Designing a minibinder for a NadR/Ttd14 AAA domain

The target is a NadR/Ttd14 AAA domain-containing protein from Actinomycetota, and the sequence used here may be just one domain of it.

Target sequence: MSVPKTPAAPVQVISLIGGECSGKSTLATELAATLDGVFVVEQLRLFVDEHGRTPAEQEQAGIFKAQVAAEALAEQTARSAGKSWVIGDPAALMTAIYSIAYFDDRSLLDEAVEHQFRYALTIWCDIDLPWQADGDQRDGPHERERVHRVIADVVASEHLDVLKVQGSVNERVDQVVAALGSASRS

The site is a mostly helical surface with both hydrophobic and polar side chains. The binder is a 68-residue miniprotein that begins without a reliable docked position and serves as the initial lead.

Starting binder: QEPDEFDEFFLEQFKILLEQILEFGPDDEELEELKEVFKELFDDFDDDDAEDIESFFEKAVRKYRERR

This is the structural model for those sequences.
């Protein structure tokens, strides 16, 4: 595919994947602050806030496109502001993950996997312990487990390069910063 | 194609982002690059929506140039 491997400017995108209650949004916010980066707000959250419901199956493609567009505009914002980082919460891949998990619809997966090559780093916010504290307040245990399984299956089968982080938000930030420092030294 | 509330919602969010980008003071080369990014991102929207965003872009850029 003709997507450039080298950025036209020194702006790089860090994206996050993870299910509900994985600490993903908290980590993304702290990374944006720590790295002085431009934050890309989750388009699914904007949709839910505006419409008071989750998307239907046919709306998933629009949300995927909206997330990709928001990332591109955030990159331009970072260039204009002289910043090096964009923090994308979540990776556009998560829209494809949700389509599989909730609608058994794989139509977005190939494009979403191809889009992963645009990210300098993808962070996987896994759950350190089994989901127990809040239970199934939005979804039943089966639906939450299904999202987790779909993430793991896609990461493995597509051989995605991800950094799995664990622990407190501060420990997770330290893990990410360490990974970025190792890449820049090489 | 079909103008629905979903497409209009996202188009409005992208217009807001354009105005935020312009606050950073891009030069003429950056403005042309931004125009191409916008055209590419909205290529899949129907022709009326794509024309609306292009017209909005040109109007916003004209006002920006008049102020700098």
């Amino acid at each position: 595919m003709s997507v450039p491997k080298t950025p036209a400017a020194p702006v790089q995108v860090i994206s996050l994947i993870g299910g509900e209650c994985s600490g993903k949004s908290t980590l993304a916010t702290e990374l944006a602050a720590t790295l002085d980066g431009v934050f890309v707000v989750e388009q699914l959250r904007l949709f839910v806030d505006e419409h008071g419901r989750t998307p239907a199956e046919q709306e998933q493609a629009g949300i995927f496109k909206a997330q990709v567009a928001a990332e591109a505009l955030a990159e331009q914002t970072a260039r204009s502001a002289g910043k090096s980082w964009v923090i994308g919460d979540p990776a556009a891949l998560m829209t494809a993950i949700y389509s599989i998990a909730y609608f058994d619809d794989r139509s977005l997966l190939d494009e979403a996997v191809e889009h992963q090559f645009r990210y300098a780093l993808t962070i996987w916010c896994d759950i350190d312990l089994p989901w127990q504290a809040d239970g199934d307040q939005r979804d039943g245990p089966h639906e939450r487990e299904r999202v987790h399984r779909v993430i793991a299956d896609v990461v493995a089968s597509e051989h995605l390069d991800v950094l799995k982080v664990q622990g407190s938000v501060n420990e997770r930030v330290d893990q990410v910063v360490a990974a970025l420092g190792s890449a820049s030294r090489s | 194609q079909e103008p629905d509330e979903f497409d209009e919602f996202f188009l409005e969010q992208f217009k807001i982002l354009l105005e935020q980008i312009l606050e950073f003071g891009p030069d003429d080369e950056e403005l042309e690059e931004l125009k191409e990014v916008f055209k590419e991102l909205f290529d899949d929207f129907d022709d009326d929506d794509a024309e609306d965003i292009e017209s909005f872009f040109e109007k916003a850029v004209r006002k920006y140039r008049e102020r700098r």

Nothing here has been made or tested, so all structures and binding effects are computed predictions. Each round edits the current lead and is judged against it.

Problem: Round 1 makes F6T in the binder's first helix, plus L34H and D44H in its second. None of the old residues has dependable contacts. Does predicted binding go up, go down or stay flat?

Solution: Down. The binder still does not settle on the target. Replacing two hydrophobic side chains with polar ones may remove useful packing surface, but no single edit can be blamed.

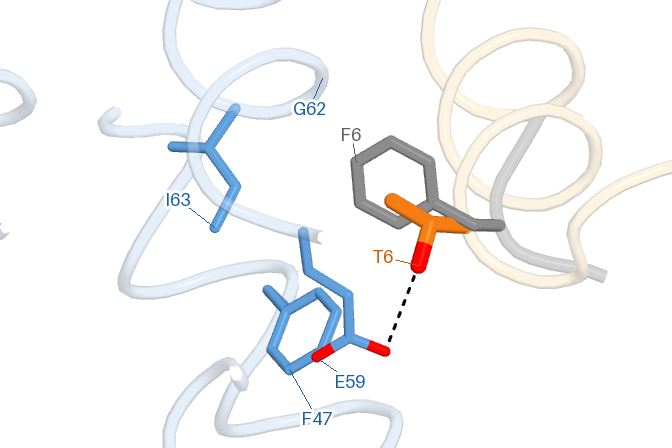
F6T, with the old side chain in gray, the new one in orange, and target F47, E59, G62 and I63 in blue. Each close-up shows one of several predicted models, with close polar atoms joined by dashes; some don't hold up in repeat predictions, and the text doesn't count them.

Problem: Round 2 makes V37L in the second helix, where the valine has no established partner. What is this likely to do to binding?

Solution: Likely enhance it, and the variant becomes the current lead. The binder now docks, with L37 against target V68. Leucine's longer reach may help it find this hydrophobic foothold.

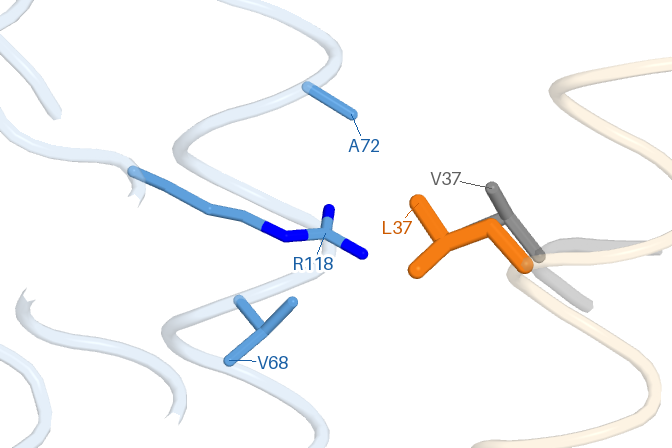
V37L near target V68, A72 and R118, with the old binder laid onto the new pose.

Problem: Round 3 combines L17W, P26D and L41Y. Binder L17, in the first helix, rests on target A69, A70 and L73, while loop residue P26 grazes Q76. Binder L41, in the second helix, lies against K65 and V68 and has a backbone hydrogen bond to K65. True or false: these edits strengthen predicted binding.

Solution: False; it gets much weaker, and the docking becomes uncertain. Bulky rings may not fit where the leucines sat, though losing the proline could also matter.

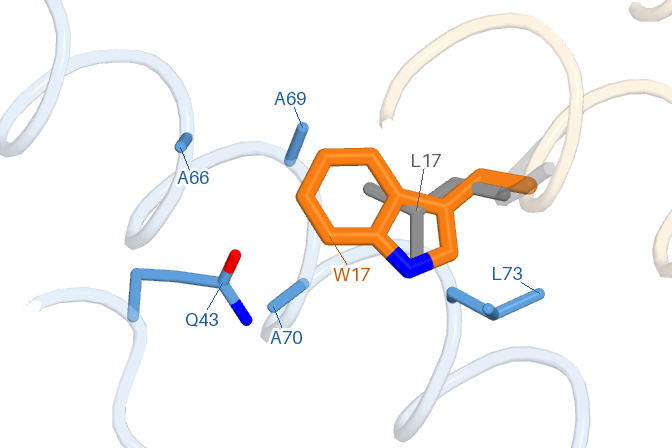
L17W beside target Q43, A66, A69, A70 and L73.

Problem: Round 4 makes E5D, L34M and L37I. Binder E5, in the first helix, has no lasting contact, L34 brushes target A72, and L37 sits on V68. What happens to binding?

Solution: It likely goes down, and no dependable pose remains. All three edits are conservative, which suggests that this docking is sensitive to small changes in shape.

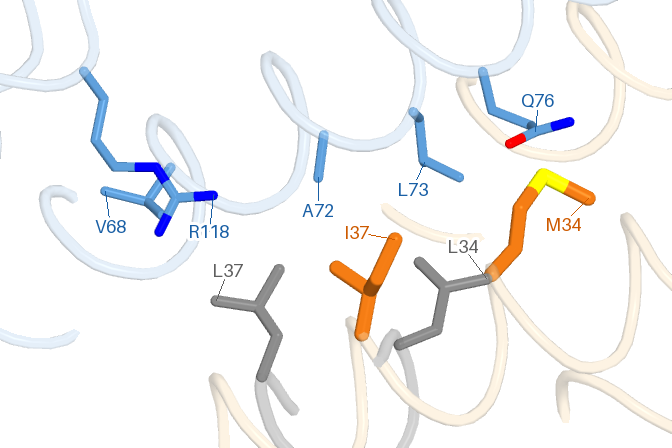
L37I and L34M near target V68, A72, L73, Q76 and R118.

Problem: Round 5 makes F10R in the first helix, where the ring lies against target G62, I63 and A66. How would you describe the impact on binding?

Solution: Negative, most likely. The binder loses its defined position. Glycine and alanine leave a shallow, nonpolar surface that probably suits a flat ring better than a charged arginine.

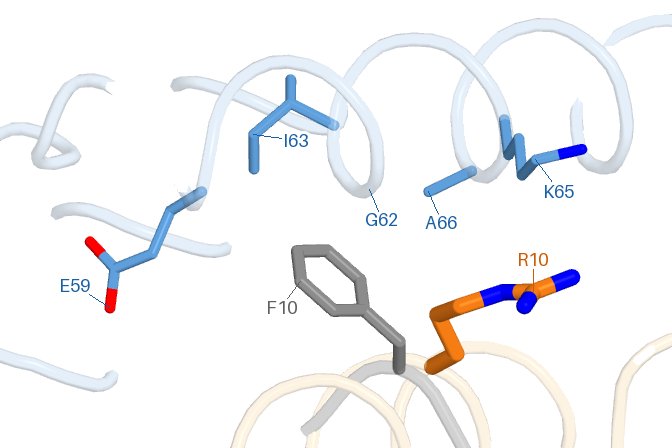
F10R beside target E59, G62, I63, K65 and A66.

Problem: Round 6 makes F6M, I16R and L17E, all in the first helix. Binder F6 touches target E59 and G62, I16 has no regular partner, and L17 covers A69, A70 and L73. Would ordering this variant give you a better binder?

Solution: Yes, a better one by prediction, and all three edits carry forward. The pose shifts. M6 adds target F47 and I63 to the old contacts, E17 keeps only L73, and R16 stays free. Binder Q13 now meets L46, F14 meets L73, and I21 moves from L73 to T77, while F9 leaves H51 and Q20 leaves L73. Flexible methionine may help the helix reseat, but the credit belongs to the set.

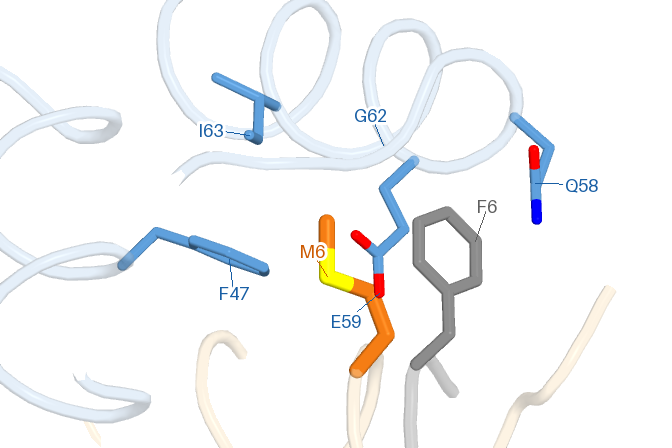
F6M among target F47, Q58, E59, G62 and I63.

Problem: Round 7 makes E30Q in the second helix, where the glutamate rests on target S80. Is predicted binding up, down or flat?

Solution: Up, by a wide margin, giving a new lead. Q30 hydrogen bonds to target S80 and to both the side chain and backbone of Q76, and it leans on R79. Binder Q13 and E33 gain hydrogen bonds to Q43 and Q76, respectively, and F14 reaches Q43, though F9 leaves F47. The likely reason is that an amide can donate a hydrogen bond to a backbone carbonyl, which a charged glutamate cannot.

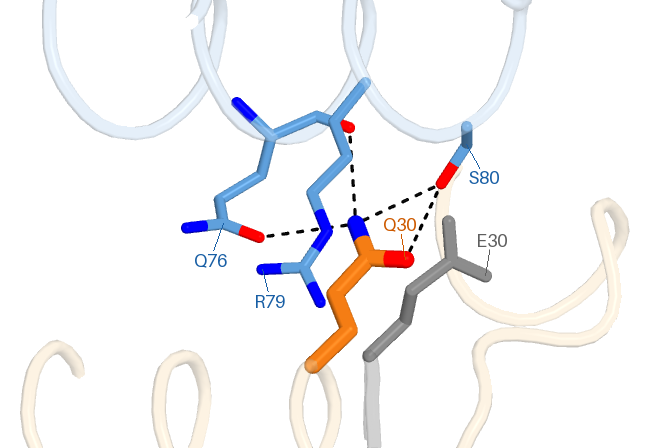
E30Q with target Q76, R79 and S80.

Problem: Round 8 makes L37V, restoring the starting residue. Binder L37 now lies against target A72 and L73. What is this likely to do to binding?

Solution: Likely enhance it, and the valine stays in the lead. V37 touches target Q76, binder L41 reaches L73, and binder D7 forms a salt bridge with K65. Q30 trades its hydrogen bonds with Q76 for one to the R79 backbone, and Q13 loses its bond to Q43. Leucine helped the earlier docking, but in the shifted pose a smaller side chain may let the helix settle better.

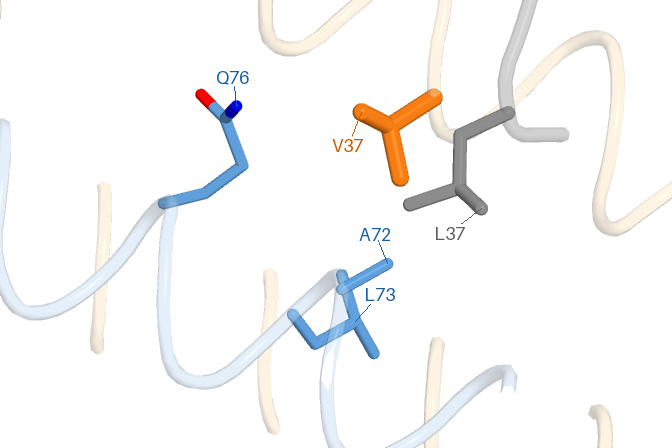
L37V beside target A72, L73 and Q76.

Problem: Round 9 makes F9W in the first helix, where the ring touches target L46 and E50. True or false: this strengthens predicted binding.

Solution: False; it gets far weaker. W9 adds contacts with target F47 and H51, but binder M6 leaves E59, F14 leaves A66, and the D7 salt bridge breaks. The larger ring probably displaces its neighbors, costing more than it adds.

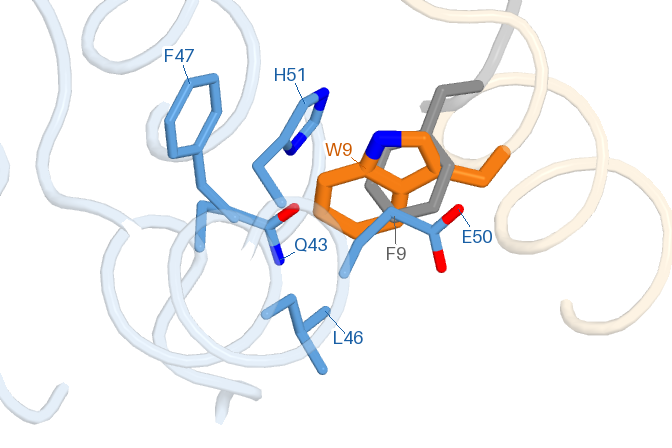
F9W near target Q43, L46, F47, E50 and H51.

Problem: Round 10 makes F24A at the end of the first helix, where the ring covers target S80 and A81. What happens to binding?

Solution: It likely drops sharply. A24 only skims S80. Farther away, binder M6 slides from F47 and E59 to K65 and A66, and D7 swaps its salt bridge for a hydrogen bond to H51. The ring seems to anchor one end of the helix and so help position the other.

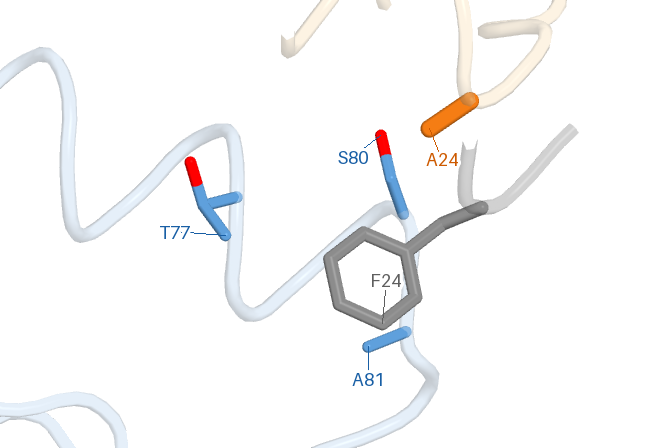
F24A near target T77, S80 and A81.

Problem: Round 11 combines F9W, F14V and E33Q. Binder F9 touches target L46 and E50, and F14, in the same helix, spans Q43, A66, A69, A70 and L73. Binder E33, in the second helix, forms a salt bridge with R79. How would you describe the impact on binding?

Solution: Strongly negative, most likely, with no reliable docking left. Shrinking a central ring and neutralizing a paired charge could both hurt, but F9W was already costly alone, so their shares are unknown.

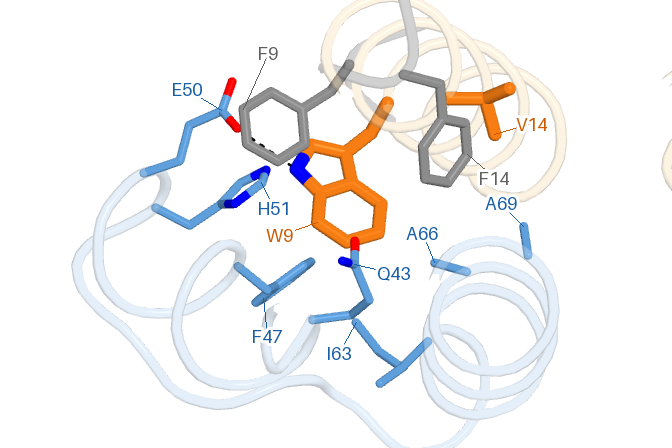
F9W and F14V among target Q43, F47, E50, H51, I63, A66 and A69.

Problem: Round 12 makes I21V in the first helix, where the isoleucine rests on target T77. Would ordering it give you a better binder?

Solution: No, a much worse one is predicted. The pose shifts, putting V21 against target L73 and Q76. Binder F24, L34 and L41 pick up T77, L73 and K65, respectively, but F14 leaves A70, V37 leaves Q76, and Q30 loses its bond to the R79 backbone. Isoleucine's extra carbon may act as a spacer that keeps the helices aligned on the target.

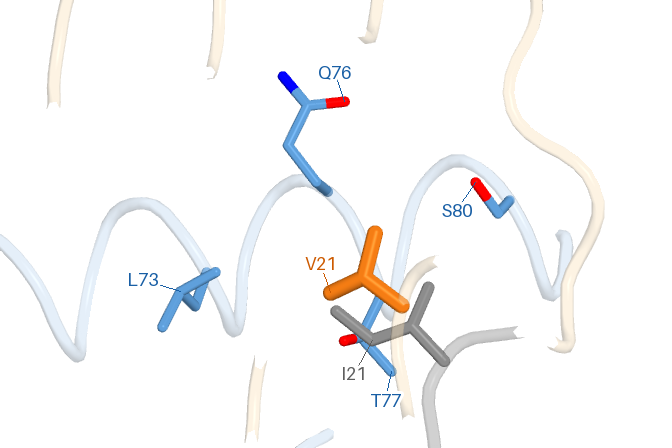
I21V beside target L73, Q76, T77 and S80.

Problem: Round 13 makes E29Q in the second helix, at a position with no persistent target contact. Is predicted binding up, down or flat?

Solution: Flat, so the current lead stands. Q29 finds no steady partner either. The same exchange mattered next door at position 30, presumably because that side chain had target groups within reach.

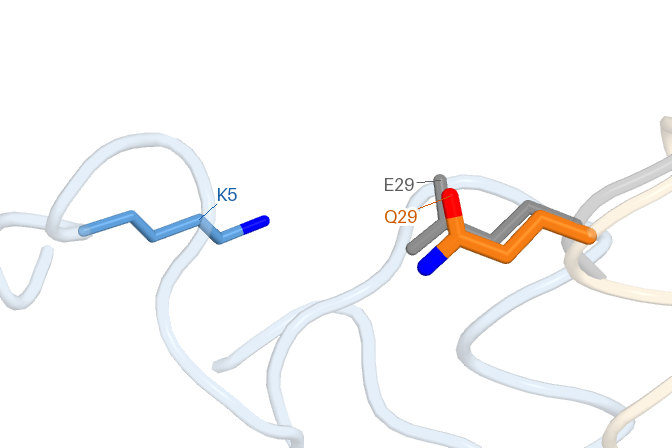
E29Q, shown with target K5.

Problem: Round 14 makes E12R in the first helix, where the glutamate has no regular contact with the target. What is this likely to do to binding?

Solution: Likely diminish it greatly. R12 only brushes target E50, forming no salt bridge. Meanwhile binder D7 loses its pairing with K65, Q13 leaves L46, and Q30 loses its bond to the R79 backbone. The local contacts do not explain so broad a disturbance.

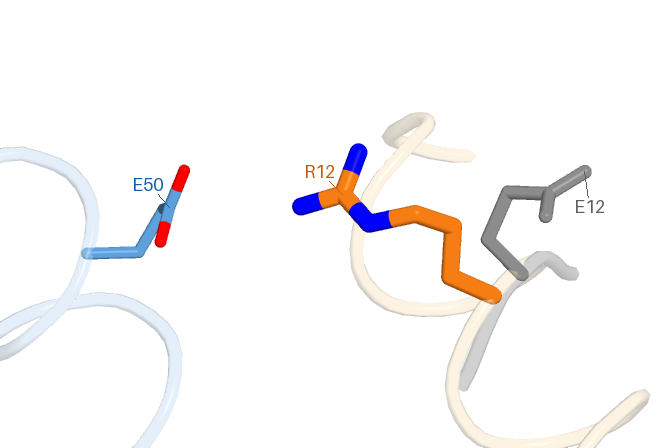
E12R near target E50.

Problem: Round 15 makes L34E in the second helix, where the leucine lies against target Q76. True or false: this strengthens predicted binding.

Solution: False; it gets much weaker, and the binder no longer docks convincingly. Leucine may support both the interface and the packing between the binder's helices, where a charge would be hard to bury. The earlier histidine and methionine variants also lost, though both carried other edits.

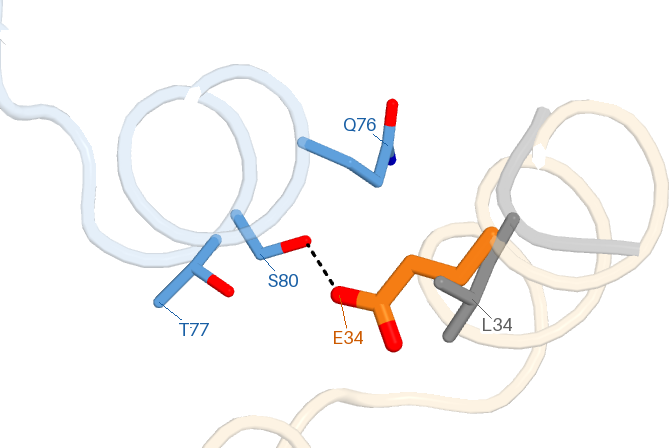
L34E near target Q76, T77 and S80.

Problem: Round 16 makes F24V, changing the ring that covers target S80 and A81. What happens to binding?

Solution: It likely falls steeply. V24 still touches both residues and binder I21 gains L73, but D7 loses its salt bridge and F45 leaves A69. Together with the alanine result, this suggests that a small hydrophobic side chain cannot replace the broad ring.

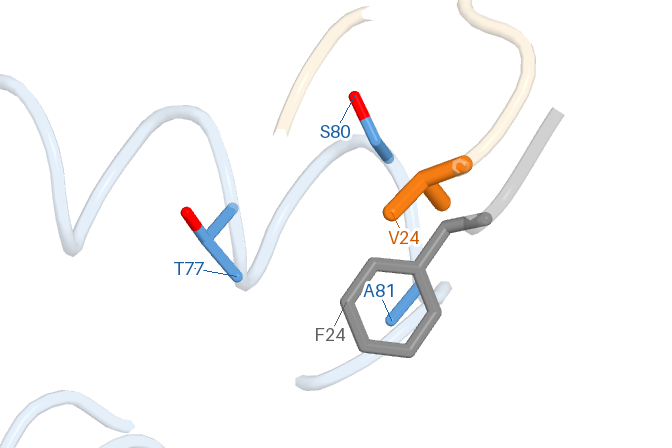
F24V beside target T77, S80 and A81.

The best design overall comes from round 8. It differs from the start by F6M, I16R, L17E and E30Q, with position 37 back to valine. Its predicted binding is far better, and its interface is modelled with confidence.

Final binder: QEPDEMDEFFLEQFKRELEQILEFGPDDEQLEELKEVFKELFDDFDDDDAEDIESFFEKAVRKYRERR

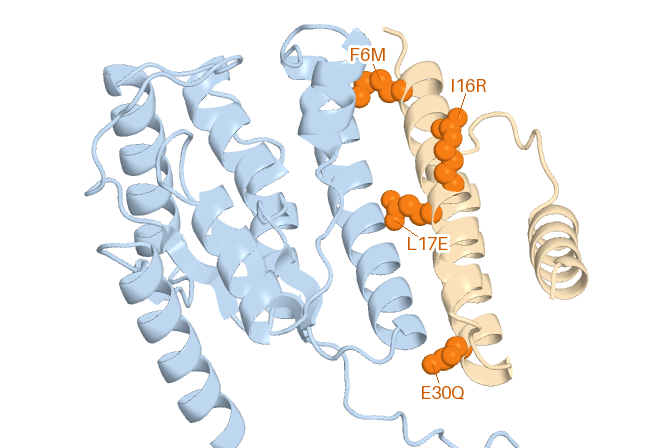
The whole final complex, with the target in pale blue, the binder in pale orange, and side chains that differ from the start as orange spheres.

The predictions favor two helices that present a largely hydrophobic face to this target. On the binder's first helix, phenylalanines suit position 9 against target L46 and E50, position 10 against Q43 and A66, and position 24 over S80 and A81. Binder F14 spans the central patch around A69, A70 and L73, and M6 reaches F47, although neither was tested alone. Position 21 prefers isoleucine against T77. On the second helix, L34 and a compact V37 meet target Q76, while F38, L41 and F45 together cover the surface from K65 to L73.

Polar contacts are favored at the ends: an amide at binder position 30 for the target's R79 backbone, and acids at 7 and 33 for K65 and R79. The predictions argue against enlarging F9, shrinking I21 or F24, charging positions 10 or 34, and placing arginine at 12. Above all, they favor side chains that preserve the fit of both helices over those that add local contacts at its expense.